Biochemist: What stands out at the site on this target, a Sel1 repeat family protein from Pseudomonadota?

Structural biologist: A lysine on a helix, surrounded by the starting nanobody's CDR3 loop, with a hydrophobic patch beside it. The structures and all effects on binding are a model's predictions, plausible but not measured.

Biochemist: Here is the target: MSLVSDTESENNEIKKAIDIVSQAFSDKDYGTALTLLKPLADLGIGEALGMLGLAYKTGSGVEPDGIKAVELLQKAVELGDVLAARNLALLYQFGMSNVEQNSEASKKYHQIAQKMGAKYGEFD

And the starting nanobody, numbered sequentially along its chain: QVQLVESGGGLVQAGGSLKVSCAASGRSIGDLFVAWFRQAPGKEREFVSGILSRRLRFYADSVKGRFTISRDNTKNTVSLQMDSLKPEDTAVYYCAADDLEDSSRSSSGAFDYWGQGTQVTVSS

Computed backbone of the complex, before any changes:
Amino acid sequence: MSLVSDTESENNEIKKAIDIVSQAFSDKDYGTALTLLKPLADLGIGEALGMLGLAYKTGSGVEPDGIKAVELLQKAVELGDVLAARNLALLYQFGMSNVEQNSEASKKYHQIAQKMGAKYGEFD
Amino acid sequence: QVQLVESGGGLVQAGGSLKVSCAASGRSIGDLFVAWFRQAPGKEREFVSGILSRRLRFYADSVKGRFTISRDNTKNTVSLQMDSLKPEDTAVYYCAADDLEDSSRSSSGAFDYWGQGTQVTVSS
């Protein structure tokens, strides 16, 4: 039987909600995914902001919107979300209809993602 | 093993109210992420509302402000109070749950456990 603190219990609940959002996106159940995701993003959960930004980048359940994707992904990066930094690097590498390609920004976010990944020991 | 049983469905006039309840057995309701889904004939099942904690409650846009989800740990139930009902709320309402302590994924979606459903019919 593991001991669970209040902080660990709260993190576990948020982690489970994020896992459910991920599964709903994988199942293309965008109603469930976005209904759960938006309140989590409003609470300032970095991973939730990153997932919402990715949804706007890829048009998953929403109309694609590069400006919205950049805004949400940048907030997620500020909150420590490594995947958001990687997605920003990709977004700037290829551009979107309303966000021009930008090799300097792409390199910047790639380097940010590498530093964040190195901090947590996830390398290749 | 978790078993979920819905109750409280029925026929109600438009503008009326109805409360559906979901009783859990096999696990404490406090260890579960419990949600309500609904399915109208010929339509796909859709997420209606969910509860993770007193402060983390989720509502689809179509029901926000009209439906209230609550949890009673003493009775081991989750309830959905439905006010200002409209004919488009007519559906079978299903209780679904996912285990907050178990990171396993359901092979059939984001939620592992499902009740049999309760019919809600709103007449004009």

What happens with the binder's phenylalanine 58 to proline, in CDR2?

Structural biologist: Phe58 rests on the target's Leu36 and Pro39. Predicted binding is essentially unchanged, so the starting design remains the parent, the best so far. Proline meets Thr35 and Leu36, while the binder's Leu52 moves from Glu13 to Leu36 and its Ser53 reaches Glu13. This repacking may compensate for the lost aromatic ring.

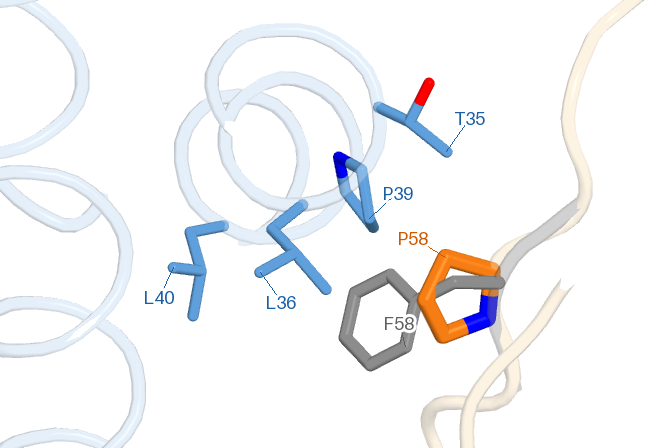
Phenylalanine 58 to proline, with the old side chain gray, the new one orange, and the target's Thr35, Leu36, Pro39 and Leu40 blue. Dashes in these pictures mark polar contacts in a single prediction; the text follows the consensus of the predictions, so the two can differ.

Biochemist: And aspartate 99 to asparagine, in CDR3?

Structural biologist: Asp99 makes a backbone hydrogen bond to the target's Lys16. Predicted affinity is about the same, and the parent stays. Asparagine has no lasting target contact, suggesting that the bond contributes little.

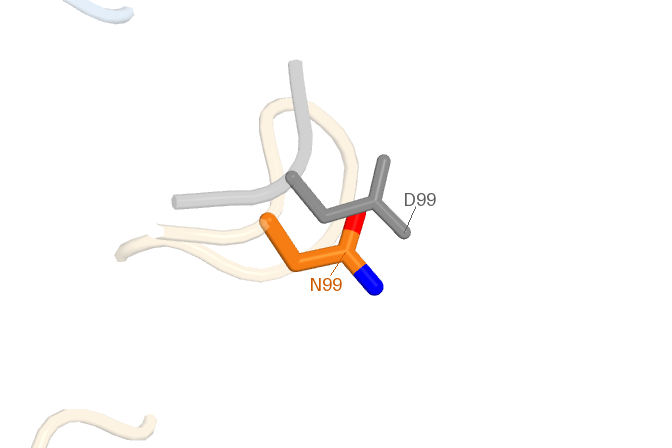
Aspartate 99 to asparagine, with no target residue close enough to draw.

Biochemist: What about its neighbor, aspartate 98 to leucine?

Structural biologist: Asp98 forms a salt bridge with the target's Lys16. The mutation is predicted to diminish binding and is dropped. Leucine reaches the target's Ile20, but that hydrophobic contact apparently cannot replace the charge pair.

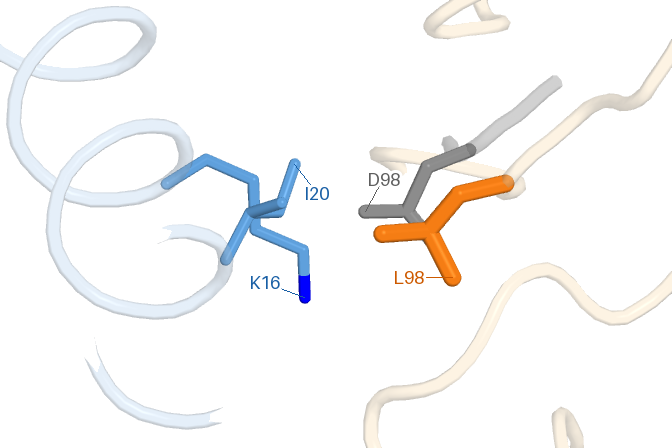
Aspartate 98 to leucine, with the target's Lys16 and Ile20.

Biochemist: Back in CDR2, how does leucine 52 to tryptophan fare?

Structural biologist: Leu52 lies against the target's Glu13. Predicted affinity is far lower, so leucine stays. No reliable binding pose emerges; the large indole may not fit against the helix.

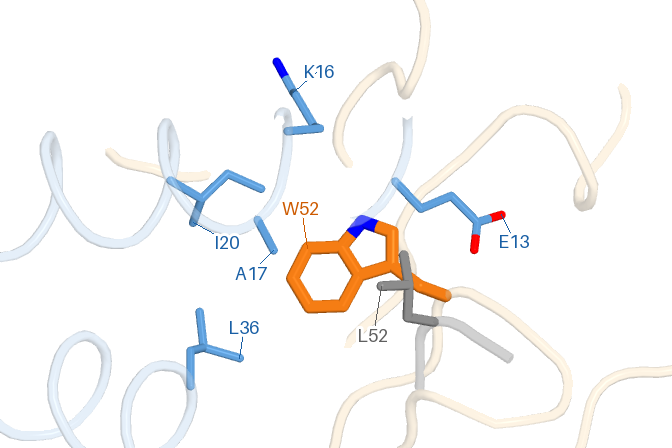
Leucine 52 to tryptophan, with the target's Glu13, Lys16, Ala17, Ile20 and Leu36.

Biochemist: Suppose we combine leucine 52 to arginine with arginine 105 to lysine.

Structural biologist: Leu52 touches the target's Glu13, and Arg105 in CDR3 sits near the similarly charged Lys16. The pair is predicted to destabilize the complex severely and is discarded. The placement becomes uncertain. Arginine may be too long and polar for position 52, though the two mutations cannot be separated.

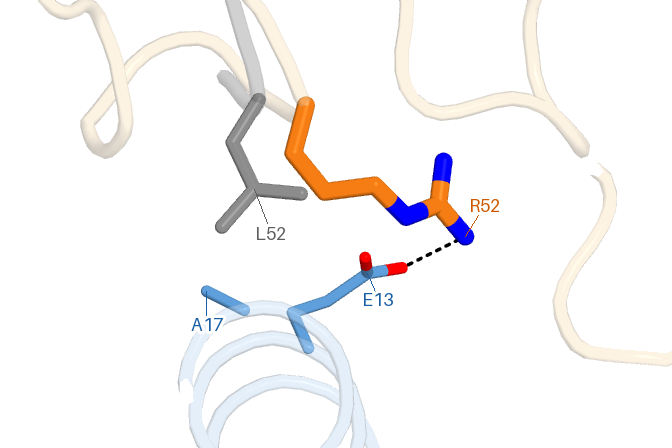
Leucine 52 to arginine, with the target's Glu13 and Ala17.

Biochemist: What about glycine 30 to serine with alanine 110 to leucine?

Structural biologist: Gly30 in CDR1 makes no consistent contact, while Ala110 in CDR3 touches the target's Gln23. Predicted binding is improved, and this candidate becomes the parent. Ser30 still contacts nothing steadily, but Leu110 spreads across the target's Ile20, Gln23, Ala24 and Thr32. Fuller coverage of that largely nonpolar surface is a plausible reason, although neither mutation appears alone.

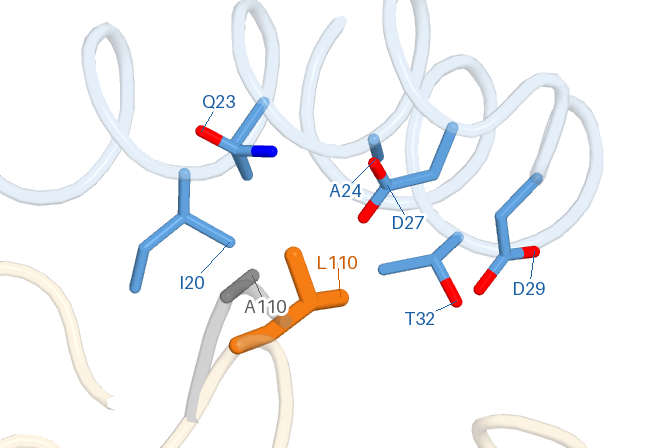
Alanine 110 to leucine, with the target's Ile20, Gln23, Ala24, Asp27, Asp29 and Thr32.

Biochemist: And serine 53 to asparagine with arginine 55 to leucine, both in CDR2?

Structural biologist: Ser53 grazes the target's Glu13, and Arg55 grazes Glu10. The candidate is level with the parent by the score and is not kept. Asn53 still skims Glu13, Leu55 loses contact, and the binder's Phe58 picks up Thr35. Such marginal contacts seem exchangeable.

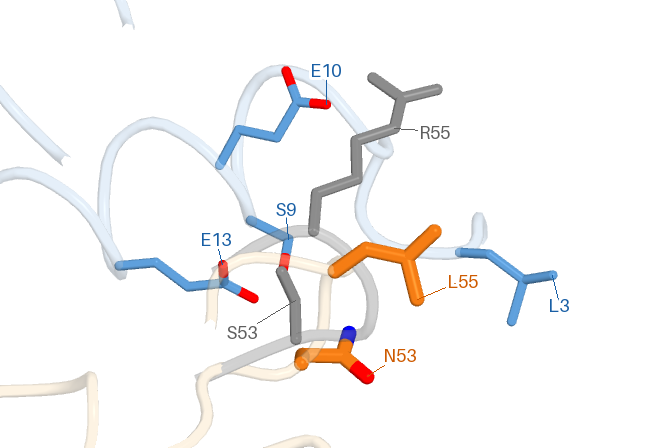
Arginine 55 to leucine and serine 53 to asparagine, with the target's Leu3, Ser9, Glu10 and Glu13.

Biochemist: Then arginine 55 to glycine, alone?

Structural biologist: Again the starting point is a light touch on the target's Glu10. Predicted binding is sharply reduced, so arginine stays. Glycine makes no stable contact, and the nanobody shifts on the target. Since the leucine candidate tolerates losing the charge, glycine's flexibility may be unsettling the loop.

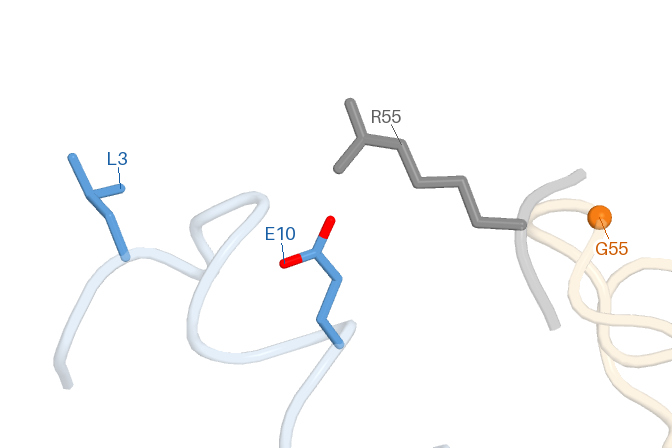
Arginine 55 to glycine, with the target's Leu3 and Glu10.

Biochemist: In CDR3, what does aspartate 102 to serine do?

Structural biologist: Asp102 has a backbone hydrogen bond to the target's Lys16. The mutation is predicted to boost binding and is carried forward. Serine keeps the same bond, so the contacts do not explain the gain. A neutral, polar residue may simply suit this acidic loop better.

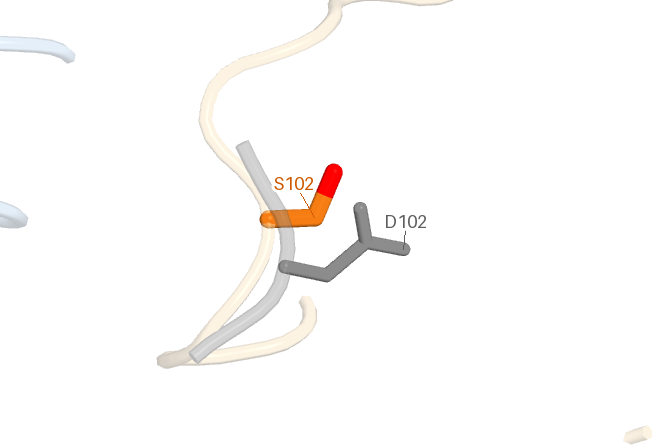
Aspartate 102 to serine, with no target residue close enough to draw.

Biochemist: And serine 102 to tryptophan with serine 108 to tyrosine?

Structural biologist: Ser102 holds that bond to the target's Lys16, while Ser108 has no regular partner. The candidate is far inferior by the score, and both serines stay. Trp102 only brushes Lys16, Tyr108 gains nothing, and the binder's Leu52 loses its packing on Glu13. Either bulky ring might distort CDR3.

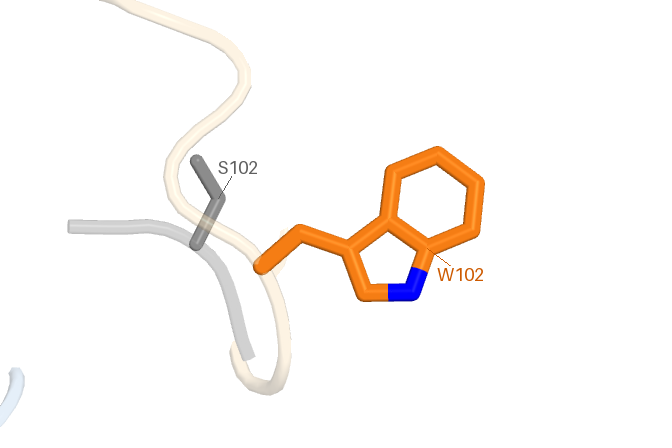
Serine 102 to tryptophan, with no target residue close enough to draw.

Biochemist: How about leucine 52 to isoleucine?

Structural biologist: In the current parent, Leu52 contacts the target's Glu13 and Ala17. Predicted affinity hardly moves, and leucine is retained. Isoleucine keeps Glu13 but not Ala17, and the binder's Ser53 gains a hydrogen bond to Glu13. A similarly sized aliphatic side chain seems to serve equally well.

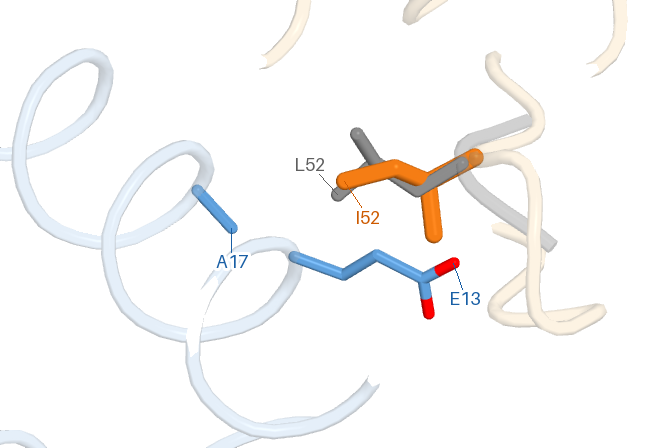
Leucine 52 to isoleucine, with the target's Glu13 and Ala17.

Biochemist: And leucine 52 to lysine?

Structural biologist: That replaces the same packing on the target's Glu13 and Ala17. It is predicted to diminish binding greatly and is set aside. The model finds no convincing arrangement. A nearby glutamate does not guarantee a salt bridge: taken together, the variants suggest that this position needs compact, nonpolar packing.

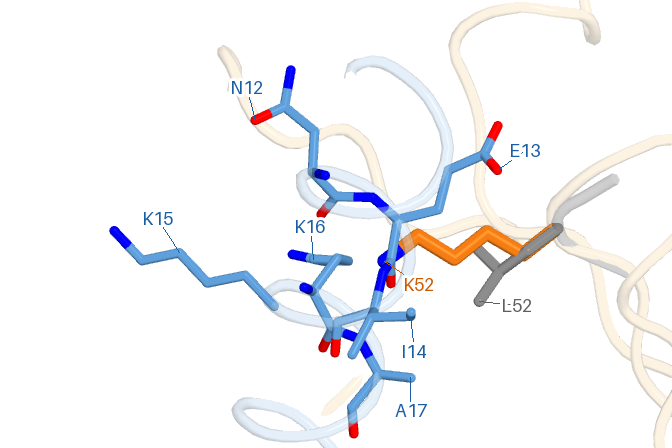
Leucine 52 to lysine, laid onto the parent's pose, with the target's Asn12 through Ala17.

Biochemist: What happens with leucine 100 to isoleucine, in CDR3?

Structural biologist: Leu100 leans on the target's Glu13 and Lys16. The mutation is predicted to stabilize the complex, giving a new parent. Ile100 sits against Asn12 and Glu13 instead, and the binder's Ser102 loses its backbone bond to Lys16. Branching closer to the backbone may fit this part of the helix better, though the contacts alone leave the gain unclear.

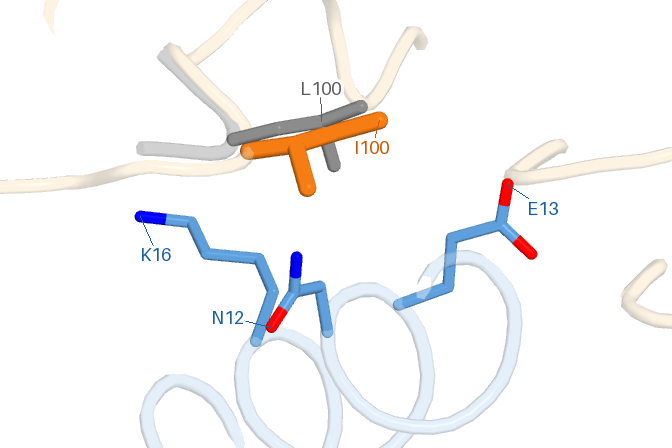
Leucine 100 to isoleucine, with the target's Asn12, Glu13 and Lys16.

Biochemist: And aspartate 31 to arginine with serine 108 to asparagine?

Structural biologist: Neither Asp31 in CDR1 nor Ser108 in CDR3 steadily touches the target. Predicted binding is effectively unchanged, and the parent stands. The replacements make no firm contacts either, which probably explains why even a charge reversal is tolerated.

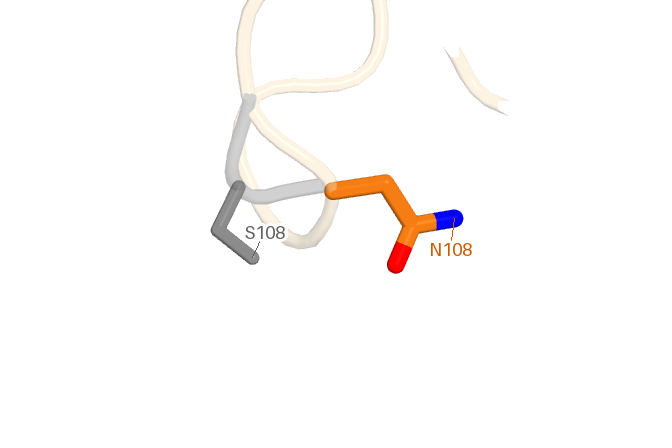
Serine 108 to asparagine, with no target residue close enough to draw.

Biochemist: What about aspartate 99 to glutamate?

Structural biologist: Asp99 still has its backbone hydrogen bond to the target's Lys16. Predicted affinity is similar, so aspartate stays. Glutamate preserves the bond. As with asparagine, the exact side chain seems to matter little here.

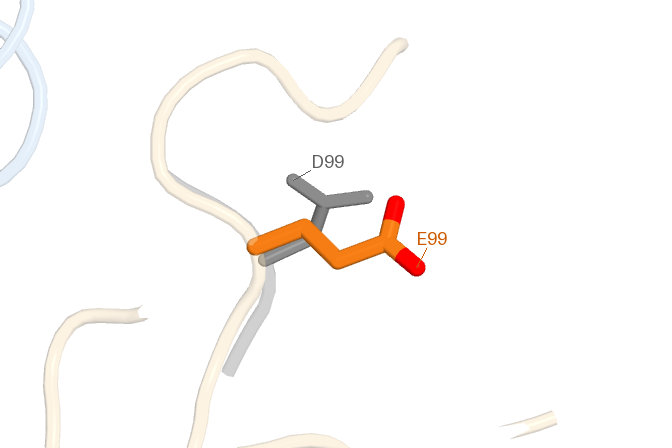
Aspartate 99 to glutamate, with no target residue close enough to draw.

Biochemist: How does phenylalanine 33 to tyrosine with tyrosine 59 to tryptophan fare?

Structural biologist: Phe33 in CDR1 nestles against the target's Lys16, Ile20 and Leu36, while Tyr59 in CDR2 just reaches Thr35. Predicted affinity is much lower, and neither mutation is kept. No dependable pose remains. Burying a hydroxyl against the hydrophobic patch could be costly, but the larger ring at 59 could also be responsible.

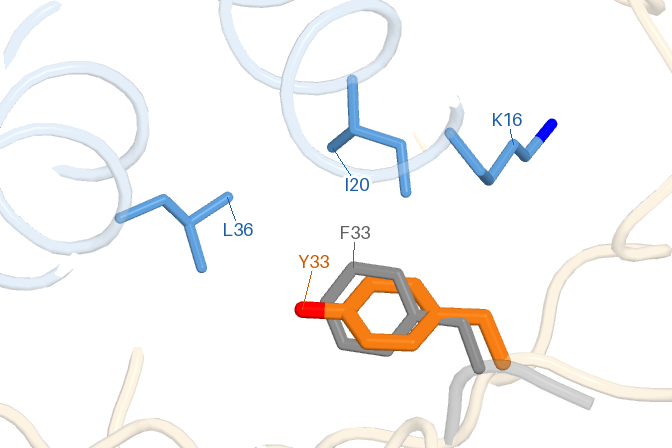
Phenylalanine 33 to tyrosine, with the target's Lys16, Ile20 and Leu36.

Biochemist: And serine 102 to asparagine?

Structural biologist: In this parent, Ser102 makes a hydrogen bond to the target's Lys16. The two are comparable by the score, and serine stays. Asparagine only skirts Lys16, suggesting that being modest in size and uncharged matters more than that bond.

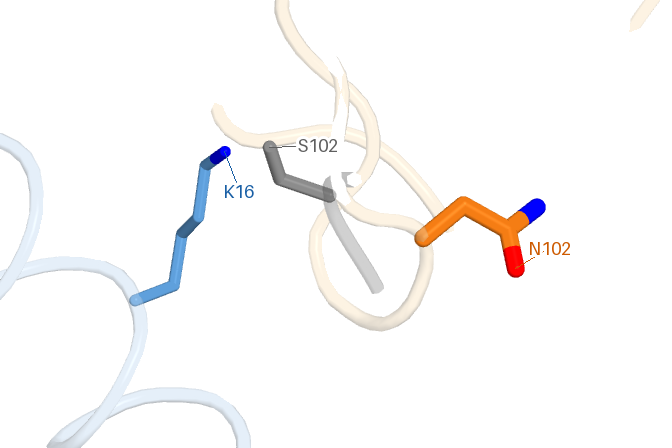
Serine 102 to asparagine, with the target's Lys16.

Biochemist: Which design is best overall?

Structural biologist: The one carrying glycine 30 to serine, alanine 110 to leucine, aspartate 102 to serine and leucine 100 to isoleucine. It is far superior to the start by the score, with a confidently predicted interface.

Its sequence is: QVQLVESGGGLVQAGGSLKVSCAASGRSISDLFVAWFRQAPGKEREFVSGILSRRLRFYADSVKGRFTISRDNTKNTVSLQMDSLKPEDTAVYYCAADDIESSSRSSSGLFDYWGQGTQVTVSS

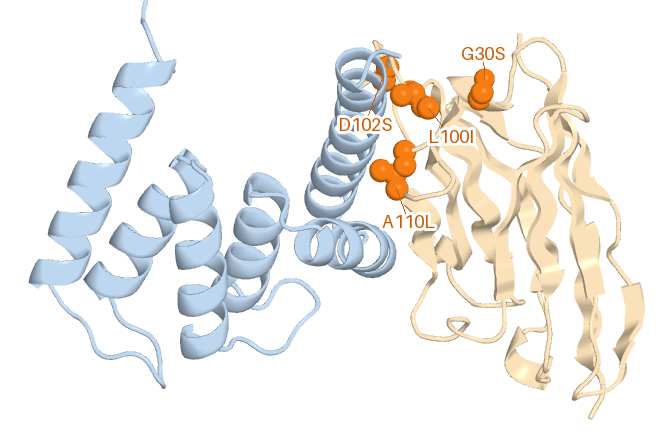
The final complex, with the target pale blue, the binder pale orange and the side chains that differ from the start as orange spheres.

Biochemist: So what does this target want from a binder?

Structural biologist: The predictions favor hydrophobic coverage beside a charge pair. The binder's Phe33, framework Phe47, Phe58 and Leu110 cover the target's surface around Ile20, Thr32 and Leu36, although position 58 also accepts proline. The target's Lys16 is best met by an acidic residue at 98, with a small, neutral, polar one at 102; position 99 is more forgiving. Against the target's Glu13, the predictions favor leucine or isoleucine at 52 and isoleucine at 100. Arg55 pairs with the target's Glu10 in the final model, but its charge appears optional.

They disfavor tryptophan or long, positive side chains at 52, leucine at 98 and glycine at 55. Tyrosine at 33 or 108 and tryptophan at 59 or 102 are also suspect, though that evidence comes only from paired mutations.